The target was a pyridoxamine 5'-phosphate oxidase N-terminal domain-containing protein from Thermodesulfobacteriota.

Target sequence: MTNQDLEKTVLQFMDSYTTMSLACCSEGQPWVAAVYYARDGFDLIFFSSPQSRHATFLAENPRAAATIHGDYKGWKEIKGLQLEGLVEPITGVTAKTRALTTYLLRYPFVKDFISRPGLIADGLAGKMAKIALYVFRPDYVFFVDNEVGFGKRQKLEIRNGNVI

Starting minibinder sequence: MKLSDDYSEDEIVRAVAEGSAVFLRERIRKKKRRGEPLTPEVIKELIEETIDFAFVVFNFLVR

All structures and binding outcomes reported here were computed rather than measured.

The first trial introduced E48Q, which had no appreciable effect on predicted binding to the target. Glu48 lay in the second helix of the binder and made no persistent contact with the target, and neither did the glutamine that replaced it. Removing a negative charge outside the interface apparently mattered little. The starting design remained the template, meaning the best design so far, on which the next edit was made.

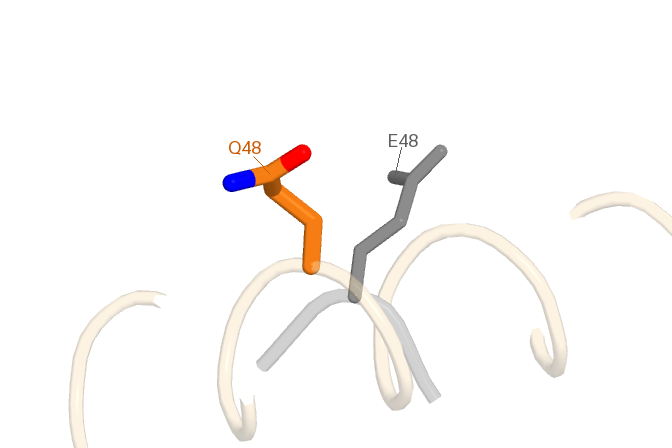
The E48Q edit, with no target residue near enough to be drawn; close-ups show the old side chain in gray, the new one in orange and any target residues in blue. Only one of the repeated predictions is pictured each time, with dashes for its possible hydrogen bonds; the text goes by what most predictions agree on, which may be fewer bonds.

The variant in the second trial, carrying Y7F and F53H, was predicted to bind more strongly than the template. In the binder's N-terminal loop, Tyr7 had rested against target Gly92 and Val93 and formed a hydrogen bond with target Lys96. Phenylalanine, lacking the hydroxyl, gave up that bond but lay against the same residues. In the second helix, His53 preserved the contacts of Phe53 with target Thr101 and Leu104 and added a hydrogen bond to Thr101. A ring with polar nitrogens plausibly suited a surface where a threonine adjoined a leucine, although the contributions of the two edits could not be separated. Both were carried forward.

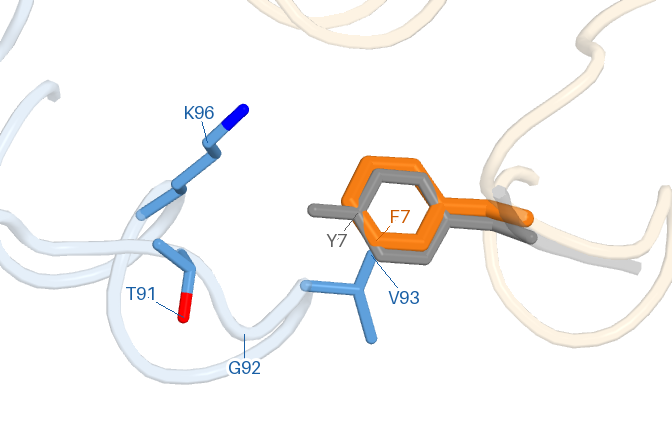
The Y7F edit beside target Thr91, Gly92, Val93 and Lys96.

As far as modelled binding was concerned, E11F in the third trial was detrimental. Glu11, in the binder's first helix, had touched target Val93, and phenylalanine did so too. However, binder Phe7 lost its contacts with target Gly92, Val93 and Lys96. Although a hydrophobic ring is a reasonable partner for valine, it seems here to have displaced the ring that already occupied the patch. Glu11 was retained.

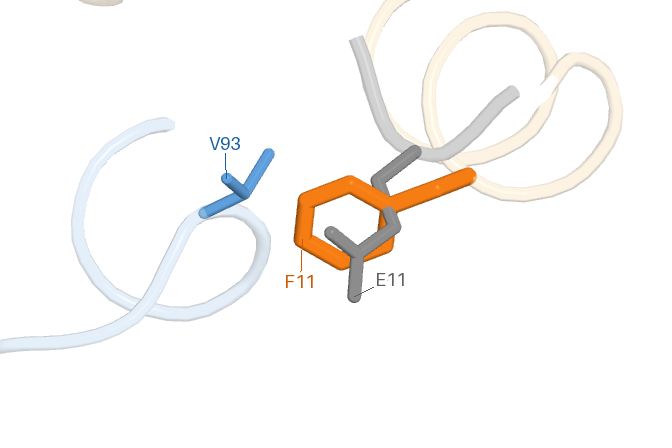
The E11F edit beside target Val93.

Predicted affinity for the target after L61F, the edit of the fourth trial, was greatly reduced. Leu61, near the end of the binder's second helix, had sat against target Val93 and Lys96. With phenylalanine in its place, the binder could not be positioned reliably on the target, so no new contacts could be assigned. One interpretation is that the space accommodated a branched aliphatic side chain but not a larger, rigid ring. The edit was discarded.

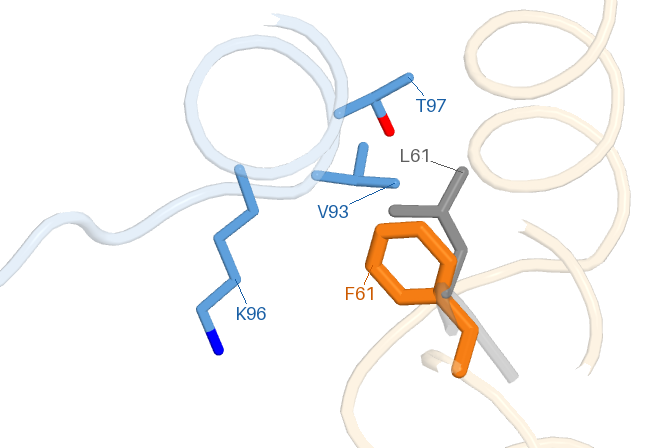
The L61F edit with target Val93, Lys96 and Thr97.

In the fifth trial the binder was altered by A15E, and its computed grip on the target was thereby loosened. Ala15 of the first helix had presented its methyl group to target Thr97. Glutamate kept that contact, reached target Val93 and Thr94, and formed a hydrogen bond with Thr94. The added contacts did not explain the decline. Possibly the cost of partly burying a carboxylate, or of fitting a longer side chain between the proteins, outweighed them. The template kept its alanine.

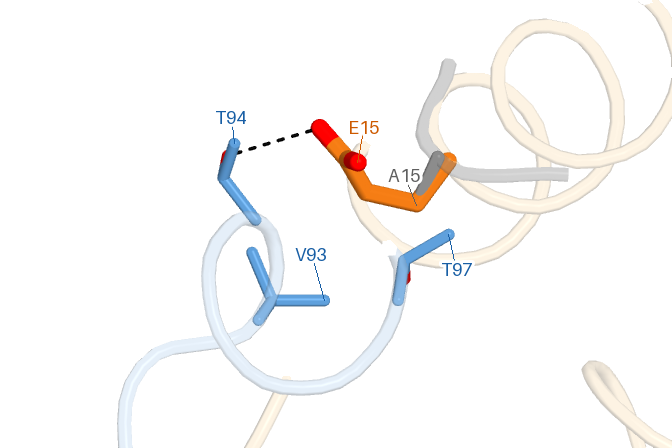
The A15E edit with target Val93, Thr94 and Thr97.

The sixth trial introduced A21R, whose predicted effect on binding was favorable. Neither alanine nor arginine at this position in the binder's first helix engaged the target consistently, so the contacts offered no explanation. Arginine is well suited to helices and may have acted through the binder's own stability or overall charge, but this remained conjecture. Arg21 became part of the template.

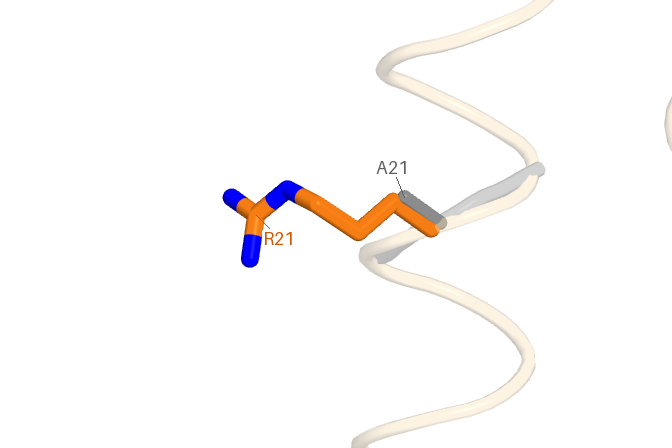
The A21R edit, with no target residue close enough to appear.

The R63Y variant of the seventh trial was expected to show weaker binding than the template. Arg63, the binder's C-terminal residue, had formed hydrogen bonds with the backbone of target Ala129 and Ile131, whereas tyrosine found no lasting partner on the target. The long, flexible side chain of arginine can offer several hydrogen bond donors to backbone carbonyls, an arrangement that tyrosine probably could not reproduce. The edit was not adopted.

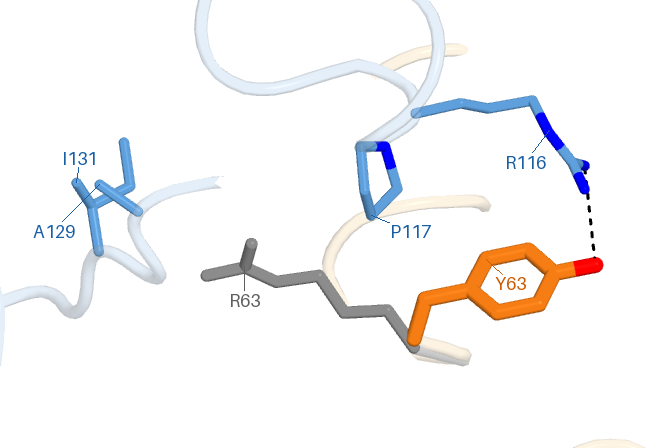
The R63Y edit with target Arg116, Pro117, Ala129 and Ile131.

In terms of predicted binding, R63L in the eighth trial was severely detrimental. The hydrogen bonds to the backbone of target Ala129 and Ile131 were again lost, and leucine, whose side chain cannot form such bonds, made no stable contact in their place. The two substitutions together suggested that polar anchoring by binder Arg63 mattered, although the contacts did not show why leucine fared worse than tyrosine. Arginine stayed in the template.

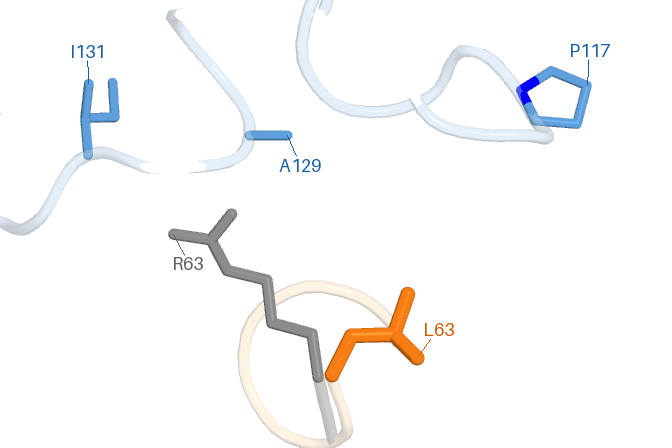
The R63L edit with target Pro117, Ala129 and Ile131.

After D52E, in the ninth trial, computed affinity was essentially unchanged. Asp52 in the binder's second helix had not engaged the target, while glutamate, longer by a methylene group, reached target Lys111. Despite their opposite charges, the residues touched without forming a salt bridge, which may be why the contact brought no evident benefit. The template was left as it was.

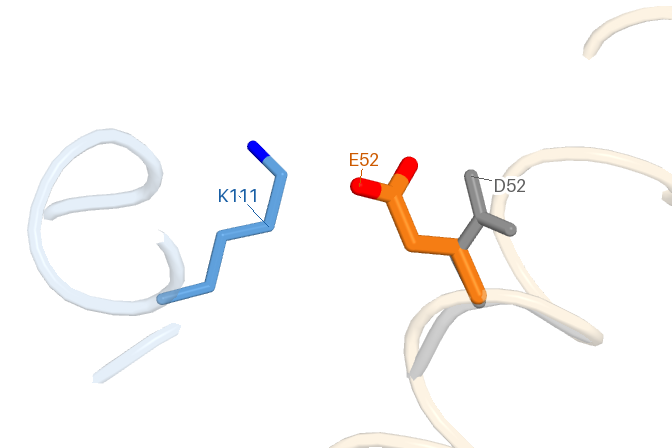
The D52E edit beside target Lys111.

The tenth trial altered the binder by M1N, L38I and D52E, and its modelled hold on the target stayed about the same. Binder positions 1 and 38 lay in loops and had no regular contact with the target before or after editing. Glu52 again met target Lys111, but this time it also lay near the negative charge of target Asp112. Attraction to the lysine may have been offset by repulsion from the aspartate. This variant did not replace the template.

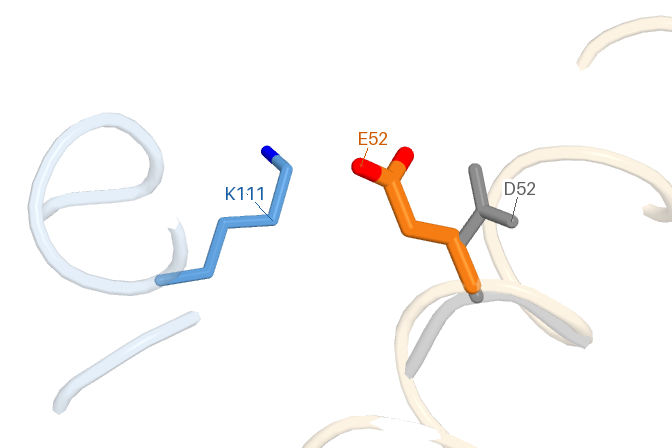
The D52E edit of the tenth trial, shown with target Lys111.

The eleventh trial combined K30M, D52E and N59V, a set predicted to be favorable for binding. None of the replaced residues had been in sustained contact with the target. Met30 in the binder's first helix now lay against target Leu105, and Val59 in the second helix against target Ile114, while Glu52 again touched target Lys111 close to Asp112. Unedited binder residues also gained contacts: Phe55 with target Ser115, Val56 with target Leu104, and Phe60 with target Ile114.

Because D52E alone had been neutral, the gain more plausibly came from placing nonpolar side chains opposite the target's leucine and isoleucine. Neither K30M nor N59V was tested alone, however, so neither could be credited individually. All three edits entered the template.

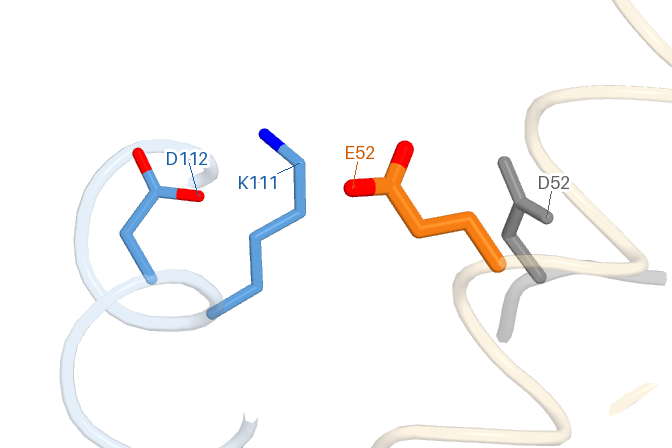
The D52E edit with target Lys111 and Asp112.

In the twelfth trial, the V56A variant was predicted to bind on a par with the template. Val56 in the binder's second helix had nestled among target Leu104, Lys111 and Ile114, whereas the smaller alanine only grazed these residues and target Leu100 and Ser115. Meanwhile, binder Glu52 formed a salt bridge with target Lys111 and was no longer near Asp112. Better charge pairing may therefore have compensated for looser packing. Val56 was retained.

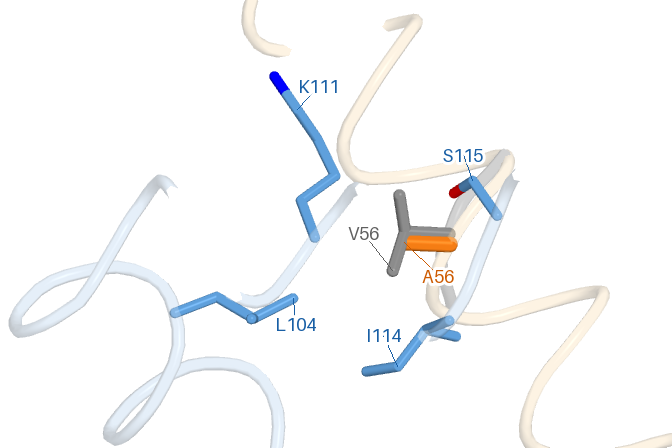
The V56A edit with target Leu104, Lys111, Ile114 and Ser115.

With respect to computed binding, the combination of K44R, F55E and V56A in the thirteenth trial was neutral. All three edits lay in the binder's second helix, where position 44 remained outside the interface. Glu55 preserved the contact of Phe55 with target Ser115 and added a salt bridge to target Arg116. Ala56 again made only glancing contacts, and binder Glu52 again paired with target Lys111, away from Asp112. Salt bridges exposed to water often contribute little net energy, which could explain why the additional one brought no advantage. None of these edits was kept.

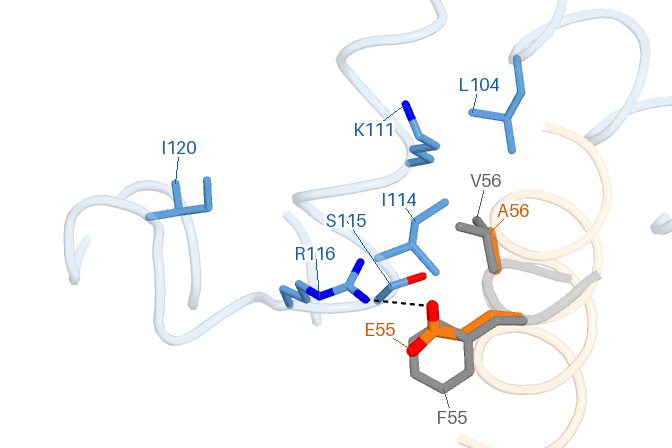
The V56A and F55E edits with target Leu104, Lys111, Ile114, Ser115, Arg116 and Ile120.

Expected affinity after F58Y, in the fourteenth trial, was about the same as before. Although its neighbors in the binder's second helix touched the target, position 58 did not do so consistently with either ring. The added hydroxyl thus appeared to be tolerated without finding a partner on the target, and the template kept Phe58.

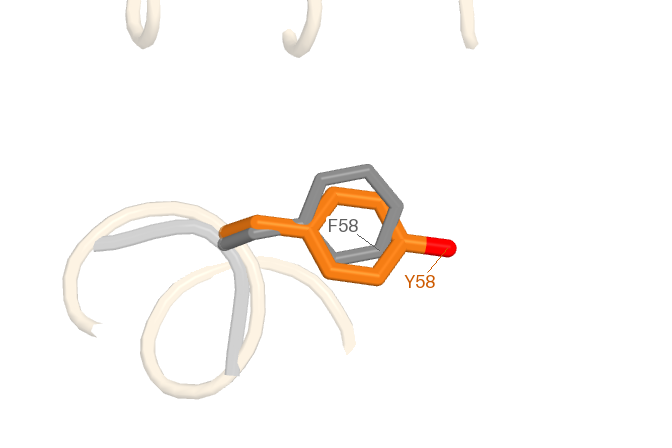
The F58Y edit, with no target residue near enough to be shown.

In the fifteenth trial the binder received F7Y, E11S and V22I, and its predicted grip on the target weakened. The loop residue Phe7 had covered target Gly92, Val93 and Lys96, but the restored tyrosine did not settle against the target. In the first helix, Ser11 scarcely reached target Val93, which glutamate had contacted, while Ile22 met target Thr101 as valine had done. Tyr7 had engaged this patch in the starting design, so tyrosine was not inherently incompatible with it. Both replacements of Glu11, here and in the third trial, coincided with lost contacts at position 7, suggesting that the glutamate helped to position the loop. The combined edits left that inference uncertain, and all were discarded.

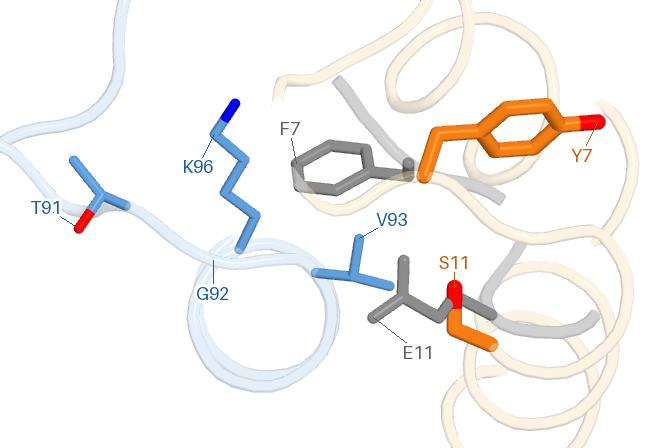
The F7Y and E11S edits with target Thr91, Gly92, Val93 and Lys96.

The sixteenth trial introduced E26W, V57L and L61R, which together were highly unfavorable for modelled binding. In the template, Glu26 of the first helix had contacted target Leu105. In the second helix, Val57 had met target Leu100, and Leu61 target Val93 and Lys96. The variant yielded no dependable model of the complex. Each edit added bulk at the interface, and Arg61 would also have brought a positive charge near target Lys96. The resemblance to the L61F result was consistent with a restrictive site at position 61, but no single edit could be blamed. The template was unchanged.

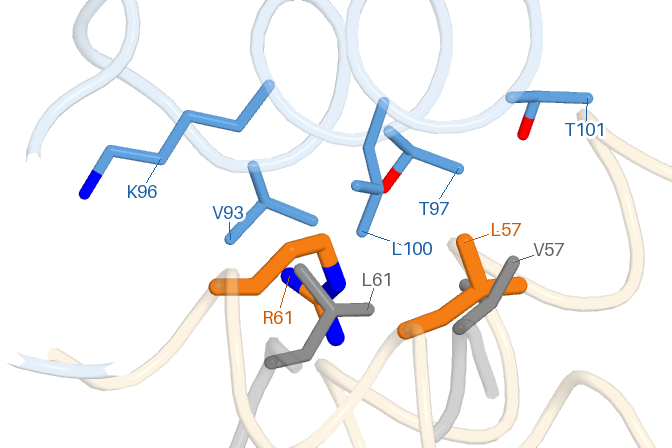
The L61R and V57L edits with target Val93, Lys96, Thr97, Leu100 and Thr101.

The best design overall was therefore that of the eleventh trial, carrying Y7F, A21R, K30M, D52E, F53H and N59V. It was predicted to bind far better than the starting design, and its interface was modelled with confidence.

Final sequence: MKLSDDFSEDEIVRAVAEGSRVFLRERIRMKKRRGEPLTPEVIKELIEETIEHAFVVFVFLVR

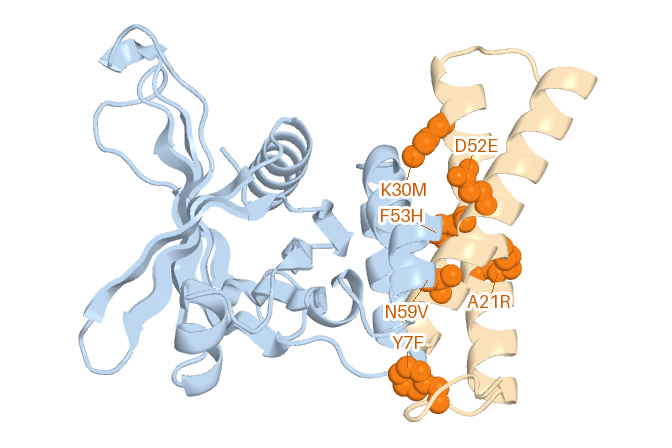
The whole final complex, with the target in pale blue, the binder in pale orange and the side chains that differ from the starting design as orange spheres.

Taken together, the predictions favored a binder that covered the target's largely helical surface from Val93 to Ser115 with closely fitted, mostly nonpolar side chains. On the binder's second helix, this meant aliphatic residues at positions 56, 57, 59 and 61, the ring of Phe60 against target Phe47, Leu100, Ile114 and Leu133, and His53 as a hydrogen bond partner for target Thr101. On the first helix, it meant a small residue at position 15, with Val22, Phe23, Glu26, Arg27 and Met30 covering the region of target Thr101 and Leu105. Several of these positions, including 60, were never varied, so their preferences rested on modelled contacts alone. Toward the ends of the binder, the predictions favored a seated aromatic ring at position 7, accompanied by Glu11, and an arginine at position 63 bonded to the target backbone. Binder Arg21 also helped, for no evident reason at the interface.

The changes to avoid in the binder were glutamate at position 15, a larger residue at position 61, and replacement of Glu11 or Arg63. Variants that gained salt bridges to target Lys111 or Arg116 while giving up packing at binder position 56 were tolerated, but offered no predicted improvement.